Interviewer: How does a nanobody grip an exposed strand edge, where backbone groups need hydrogen bonds, the side chains are largely greasy, and charged residues lie all around? That is the problem at this site on toluene monooxygenase from a SAR202 cluster bacterium.

The target sequence is: MADFPLAVLLQGDYGYKVVVVDDQDTMANVILKAREQLEGVLVKKAPKDTEFKIRVQGEEEMLPENLTVKAAKFKELESVQILRVNSS

The starting nanobody is: QVQLQESGGGLVQAGDSLRLSCAASGRTFNLYSMGWFRQAPGKEREFVAASEWFTNYADSVKGRFTISRNNAKNTVYLQMNSLKPEDTAVYYCVALVPIGKPGLPPNVYEIYWGQGTQVTVSS

The predicted pose of the binder on its target:
Amino acid sequence: MADFPLAVLLQGDYGYKVVVVDDQDTMANVILKAREQLEGVLVKKAPKDTEFKIRVQGEEEMLPENLTVKAAKFKELESVQILRVNSS
Amino acid sequence: QVQLQESGGGLVQAGDSLRLSCAASGRTFNLYSMGWFRQAPGKEREFVAASEWFTNYADSVKGRFTISRNNAKNTVYLQMNSLKPEDTAVYYCVALVPIGKPGLPPNVYEIYWGQGTQVTVSS
Repeated sequence: MADFPLAVLLQGDYGYKVVVVDDQDTMANVILKAREQLEGVLVKKAPKDTEFKIRVQGEEEMLPENLTVKAAKFKELESVQILRVNSS
Repeated sequence: QVQLQESGGGLVQAGDSLRLSCAASGRTFNLYSMGWFRQAPGKEREFVAASEWFTNYADSVKGRFTISRNNAKNTVYLQMNSLKPEDTAVYYCVALVPIGKPGLPPNVYEIYWGQGTQVTVSS
């Protein structure tokens, strides 16, 4: 269990922010931590039932929700995008 | 809000030392952490060293590089010893400023980057 910094672009933000997570956090936990800190500060708050997915910058595939930061083998300040899921 | 100015890069030979400096200006009163990344041609930007929150040094530089900080001047230094050709890169200063909601411990930071300074190590 260790602090791990990620470079996060939450959809609607003007740029990446550093979000410190735990290396045992799942992708679902990362999304929640990022939204909790960033929404209502620089990013418009989305409804609580809004679904988000996460991917590495430059990759098209979304990461599995249960994948941990450690299992993903991220580098420090790995750039990730947190995006709303298109309902269609 | 924060501007970063690197200096101290240059051309040196393998085994030489260099000292990089990075001075922060602007809204620096809440500056939390400063550090260094580097980017070699054709490679992704990679972590080198940081003064707080992170692993202090990347494995590739441990024992050779030392980070230090003068908080009164909002300046961070990177002392680079025993330089190798693989240390050749543009070195970028980074600074973190905490951001977050009142009443929560800050776990989110704005990141600011310098323009970079070239370090070239010839064999």

Designer: The structures are all computed, and every effect on binding is a prediction drawn from them, with nothing measured. Numbering runs sequentially along each chain, without an antibody scheme.

The binder's CDR3 lies along that strand, with N107 and Y109 pairing backbone to backbone with target V20 and V18. It also reaches the end of a neighboring helix, around target Q37. CDR2 meets target P5, V20 and E76, while framework F37 rests on target L77.

Interviewer: The first candidate is K101H, in CDR3. The lysine hydrogen-bonds to the backbone of target E36 and E39 and leans on V41. Which binds more tightly, this or the starting design?

Designer: The starting design, by prediction. H101 keeps no lasting contact, probably because histidine is too short to reach the backbone at the helix end.

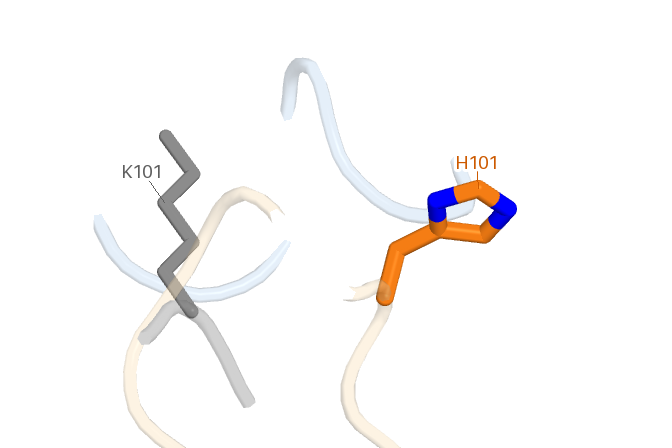
K101H, with the old side chain gray and the new one orange; target residues, blue in close-ups, are too distant to appear here. Here and below, any dashes link polar atoms that lie close in one sampled model; the text counts only contacts that most of the models share.

Interviewer: V108, also in CDR3, nestles against target V19, Q37 and L38. Would V108Y make the binder better?

Designer: Probably not; it looks far worse, and no reliable bound arrangement emerges. The space between strand and helix may be too tight for an aromatic ring.

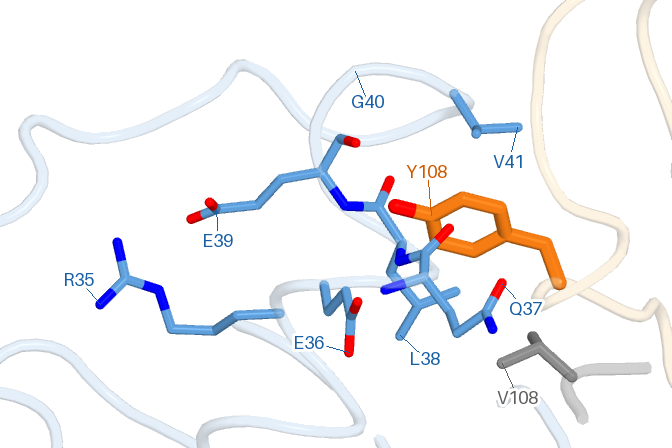
V108Y overlaid on the earlier pose, near target Q37, L38 and V41.

Interviewer: K101R keeps the positive charge that meets the backbone of target E36 and E39. Does it gain affinity?

Designer: No, predicted affinity falls sharply, and the binder's placement becomes uncertain. Charge alone seems insufficient: arginine's broad, flat tip may not fit where lysine's compact amine does.

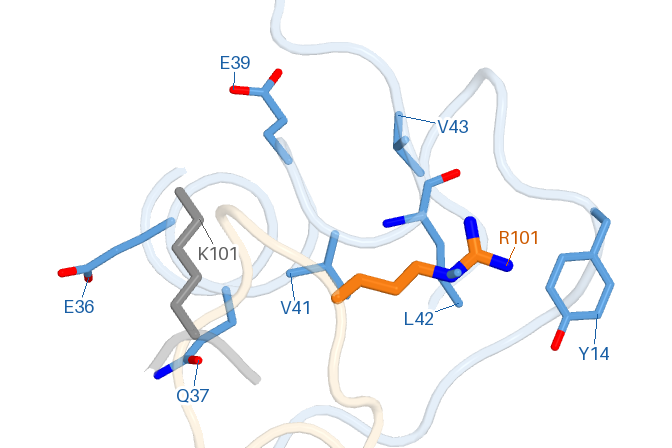
K101R overlaid on the earlier pose, near target E36, E39 and V41.

Interviewer: In CDR3, E110 lies against target K17. Compare E110D with the best design so far: which holds more tightly?

Designer: The design with glutamate is expected to. The candidate has no dependable pose. Aspartate keeps the charge but is one carbon shorter, so reach may matter beside that lysine.

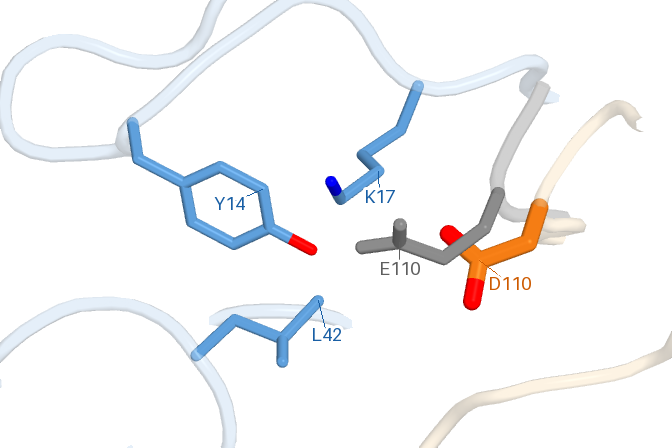
E110D with target Y14, K17 and L42.

Interviewer: Binder Y109 pairs with the backbone of target V18, and its ring covers V18 and V20. Would Y109S help?

Designer: Probably not; it looks worse, with no clear docking position. Serine could make the same backbone bond, which suggests that the ring's cover over the valines matters too.

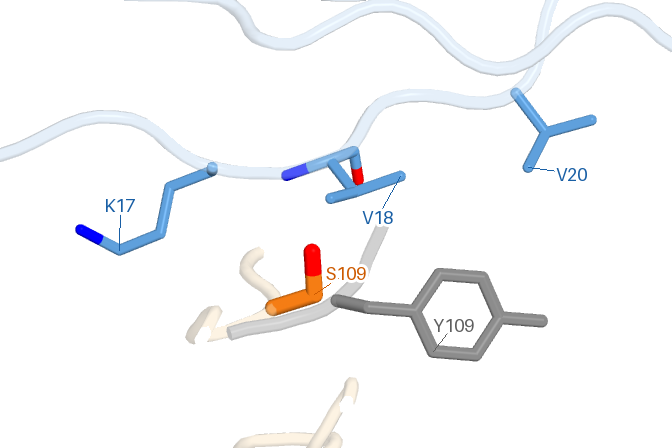
Y109S overlaid on the earlier pose, with target K17, V18 and V20.

Interviewer: Does V108D raise affinity, replacing the valine that sits against target V19, Q37 and L38?

Designer: No, computed affinity drops a long way, and no convincing complex forms. Burying a carboxylate in this mostly nonpolar spot would likely strip away its water with little in return.

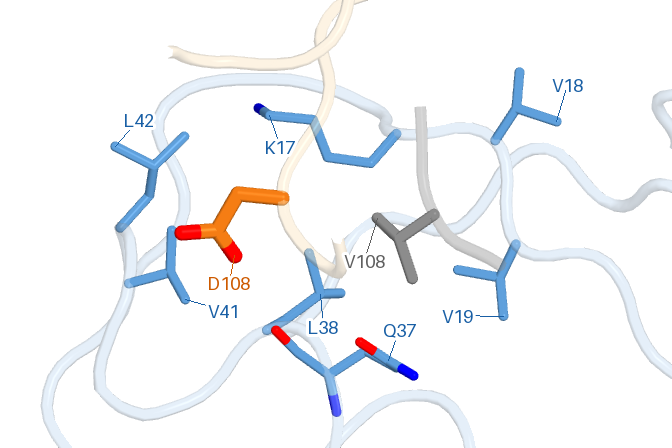
V108D overlaid on the earlier pose, among target V19, Q37 and L38.

Interviewer: K101P puts proline in place of the lysine that bonds to target E36 and E39. Which is tighter, this candidate or the best design so far?

Designer: The best design so far, by a wide predicted margin. The candidate cannot be placed with confidence. Proline has no amine to offer those backbone groups, and it may also bend the loop unfavorably.

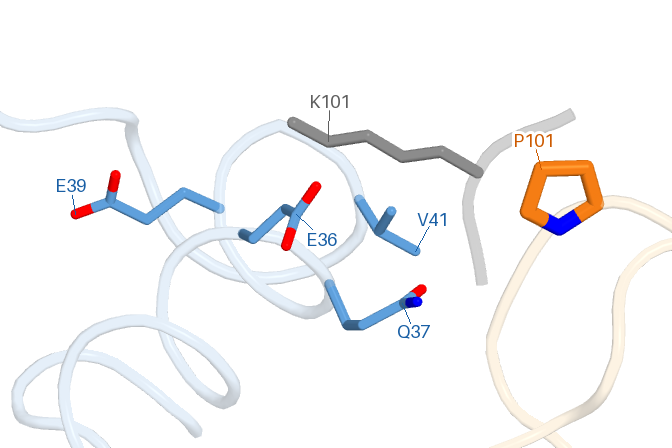
K101P overlaid on the earlier pose, with target E36, Q37, E39 and V41.

Interviewer: Would V108M improve on valine's fit against target V19, Q37 and L38?

Designer: Probably not; it looks much worse, and its contacts are uncertain. Since methionine is also nonpolar, the site seems to select for valine's compact, branched shape as well as its greasiness.

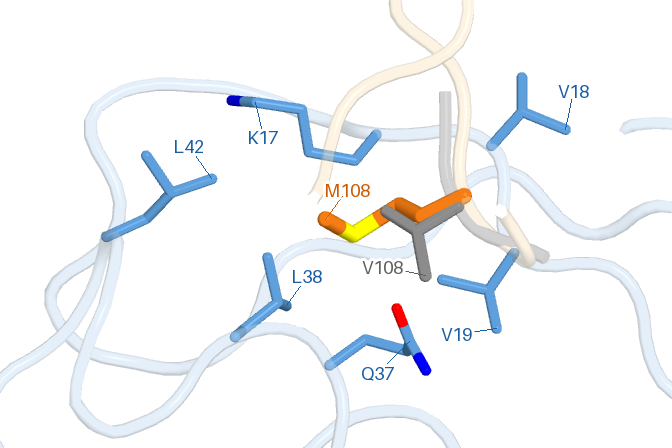
V108M with target K17, V19, Q37 and L38.

Interviewer: Over in CDR2, F54 rests on target P5. Is F54L an affinity-raising swap?

Designer: No, predicted affinity is about the same, so phenylalanine stays. L54 touches target A2 instead. One modest nonpolar contact apparently substitutes for another near the target's N-terminus.

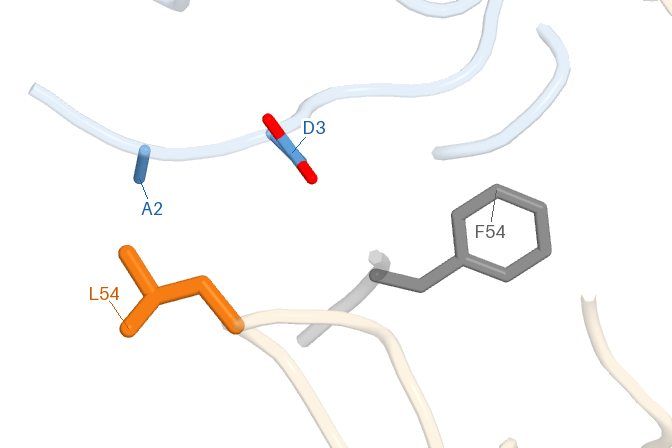
F54L, with the old binder overlaid on the new pose, beside target A2 and D3.

Interviewer: L96, at the base of CDR3, presses on target V18. How does L96I compare with the best design so far?

Designer: It is predicted to bind far more weakly, with no trustworthy pose. The two side chains are the same size, but isoleucine branches closer to the backbone, which may spoil the contact or disturb the loop's base.

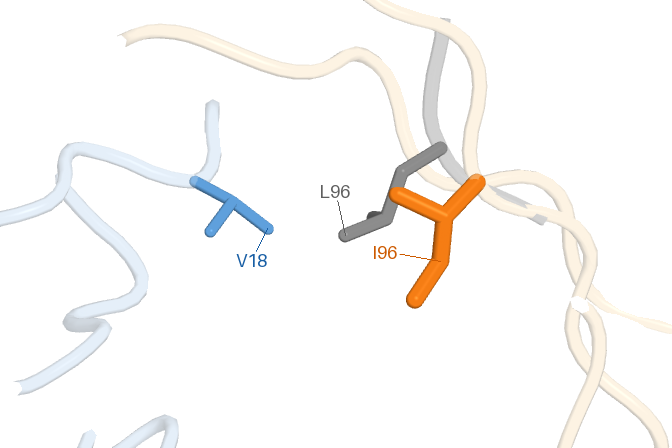
L96I beside target V18.

Interviewer: I111, in CDR3, also touches target V18. Would I111T make a better binder?

Designer: Probably not; it looks far worse and finds no settled position. Threonine keeps the branching but is smaller and polar, so it likely covers that valine poorly.

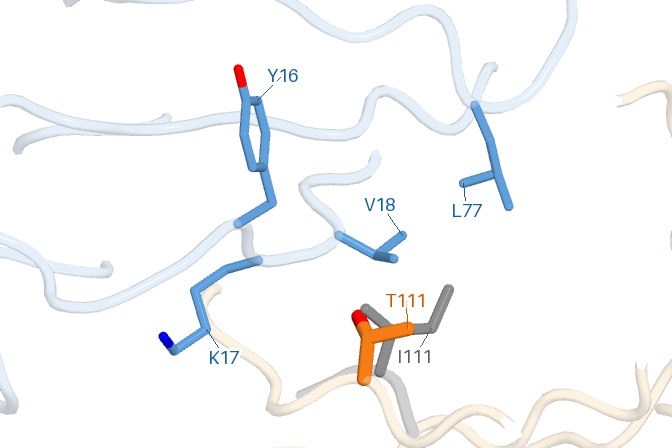
I111T overlaid on the earlier pose, with target Y16, K17, V18 and L77.

Interviewer: W53, in CDR2, lies on target V20. Does W53G increase affinity?

Designer: Yes, predicted affinity improves, and this becomes the best design so far. G53 only grazes target D3, F4, P5 and V20, but binder F54 gains contact with target E76, and framework W113 with target L77. Removing the side chain may let CDR2 adopt a shape that seats neighboring surfaces better.

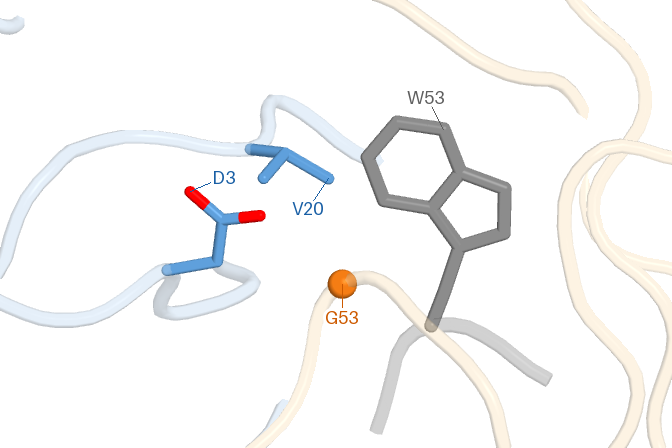
W53G with target D3 and V20.

Interviewer: With W53G carried forward, take P98G. This CDR3 proline has no persistent target contact. Which version binds more tightly?

Designer: The proline version, by a large computed margin. The candidate's pose is unresolved, and direct contacts don't explain the loss. Proline may brace the loop in a way that flexible glycine cannot.

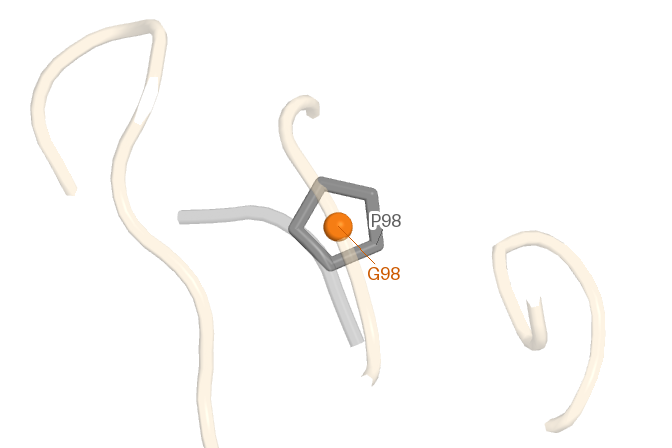
P98G overlaid on the earlier pose, with no target residue near enough to draw.

Interviewer: Binder G53 just brushes target V20 and the stretch from D3 to P5. Would G53A be an improvement?

Designer: Probably not; it looks far worse, with no reliable docking. Simple crowding is an incomplete explanation, since the starting design accommodates tryptophan. Perhaps glycine allows a favorable backbone shape, while alanine offers neither that freedom nor tryptophan's packing.

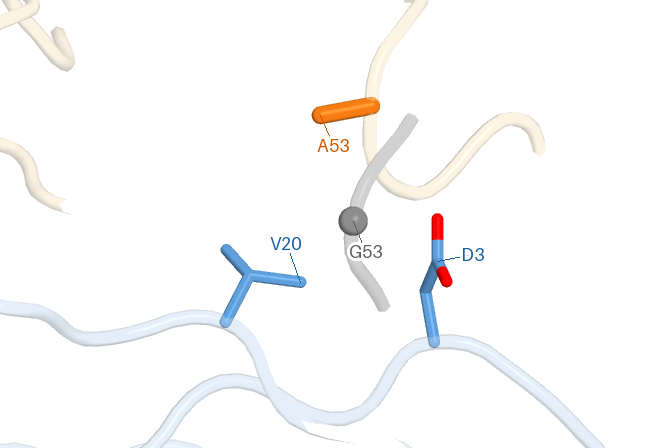
G53A with target D3 and V20.

Interviewer: V108G removes the side chain that meets target V19, Q37 and L38. Is that a gain in affinity?

Designer: No, modelled affinity decreases. The binder adopts a different pose, with G108 only skimming target Y16 and Q57. Valine probably helps locate the loop by filling the space between strand and helix.

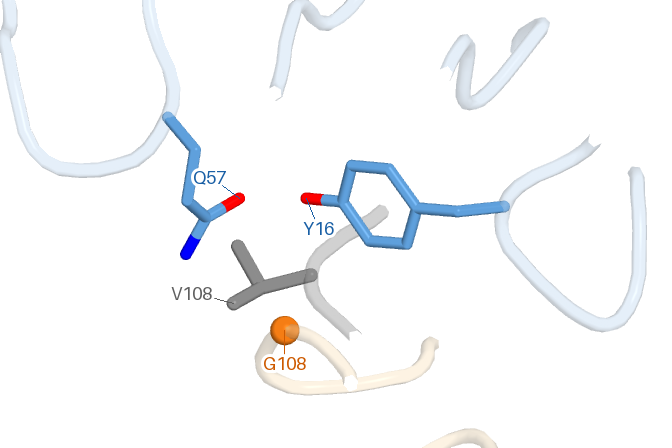
V108G, with the old binder overlaid on the new pose, near target Y16 and Q57.

Interviewer: L104, in CDR3, leans on target E36. Between L104N and the best design so far, which holds on better?

Designer: The best design so far is predicted to. N104 has no stable contact. Binder I99 and Y109 gain packing on target L42 and V18, respectively, and binder E110 gains a hydrogen bond to target Y14. However, hydrogen bonds from binder K101 to target E39 and from binder P105 to target Q37 disappear. Leucine may help hold the loop against the helix end.

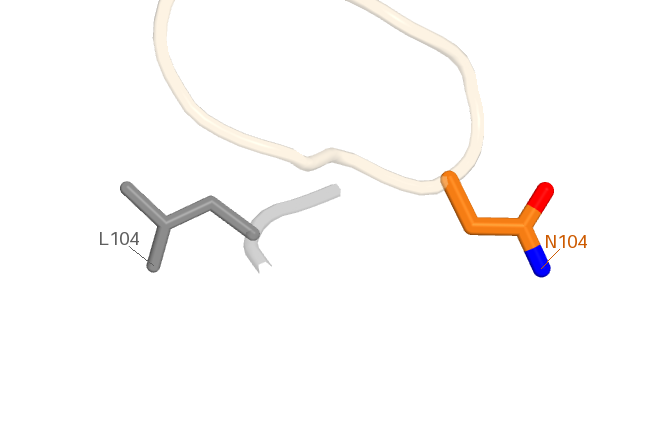
L104N, with the old binder overlaid on the new pose and no target residue near enough to draw.

Interviewer: Binder Y109 now rests on target V20 and still pairs with the backbone of V18. Would Y109M do better?

Designer: Probably not; it looks much worse, and no credible pose appears. Together with the serine result, this suggests that the flat ring supports the strand pairing in a way that neither a small polar group nor a flexible greasy chain can.

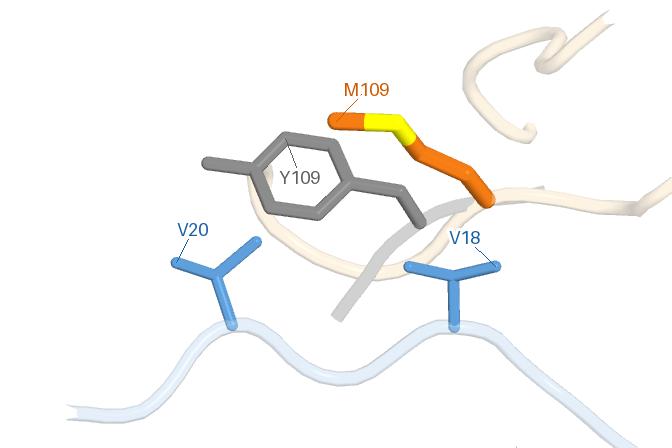
Y109M with target V18 and V20.

Interviewer: Y32, in CDR1, makes only glancing contact with target D3 and V20. Does Y32R add affinity?

Designer: No, expected affinity falls steeply, leaving the binding position uncertain despite the nearby aspartate. Such faint contacts don't account for the loss; the tyrosine may support the binder's own loops.

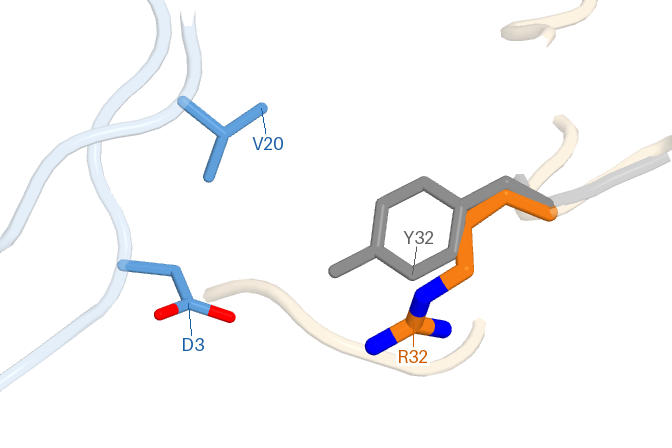
Y32R overlaid on the earlier pose, with target D3 and V20.

Interviewer: G100, in CDR3, scarcely reaches target Q37. Compare G100P with the best design so far: which binds more tightly?

Designer: G100P, by a large predicted margin, so the swap is kept. P100 itself only brushes target Q37 and V41. Next to it, binder I99 gains a backbone hydrogen bond to target Q37 and packing against L42, while binder K101 settles onto Q37. Binder P105 loses its backbone bond to that glutamine. Proline probably steadies the loop in a shape that presents its neighbors well.

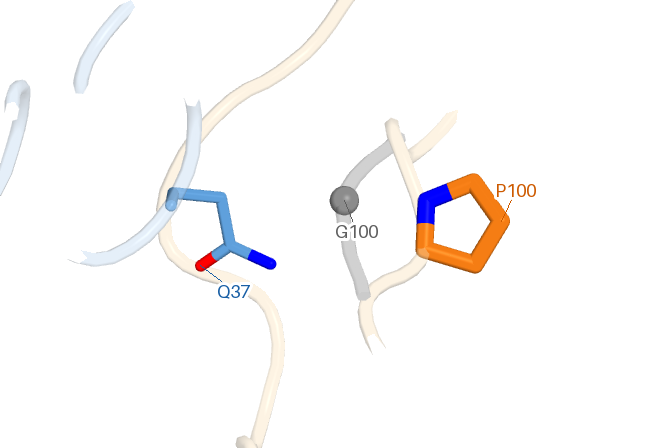
G100P beside target Q37.

Interviewer: Which design comes out best overall?

Designer: The one carrying W53G and G100P. It is predicted to bind far better than the start, with a confidently modelled interface.

Its sequence is: QVQLQESGGGLVQAGDSLRLSCAASGRTFNLYSMGWFRQAPGKEREFVAASEGFTNYADSVKGRFTISRNNAKNTVYLQMNSLKPEDTAVYYCVALVPIPKPGLPPNVYEIYWGQGTQVTVSS

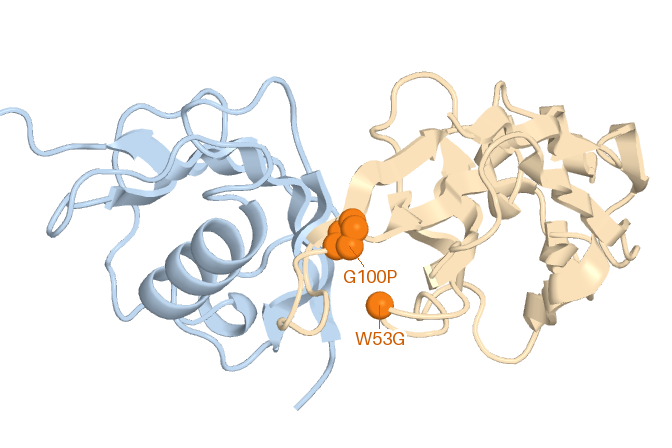
The whole final complex, with the target pale blue, the binder pale orange, and the W53G and G100P changes as orange spheres.

Interviewer: What does this target want from a binder?

Designer: The predictions favor a CDR3 that pairs with the target strand through N107 and Y109 and surrounds it with closely fitted side chains. That means tyrosine at 109 over target V20, leucine at 96 and isoleucine at 111 on target V18, and compact valine at 108 against target V19 and L38.

At the helix end, they favor lysine at binder 101 for the backbone of target E36 and E39, supported by binder I99 and L104. Glutamate suits binder 110, which in the final model forms a salt bridge with target K17 and a hydrogen bond to Y14. A second patch sets binder F37, F47, F54 and W113 against target E76 and L77, with a salt bridge from binder E44 to target K75. Of that patch, only 54 is varied here, and leucine looks equivalent in the starting design.

Loop shape appears to matter alongside contact: the predictions favor glycine at binder 53 and proline at 98 and 100, though these hardly touch the target. They argue against replacing binder K101, Y109 or Y32, shortening E110, making L104 or I111 polar, or changing the size or branching of V108 and L96, even through swaps that look conservative.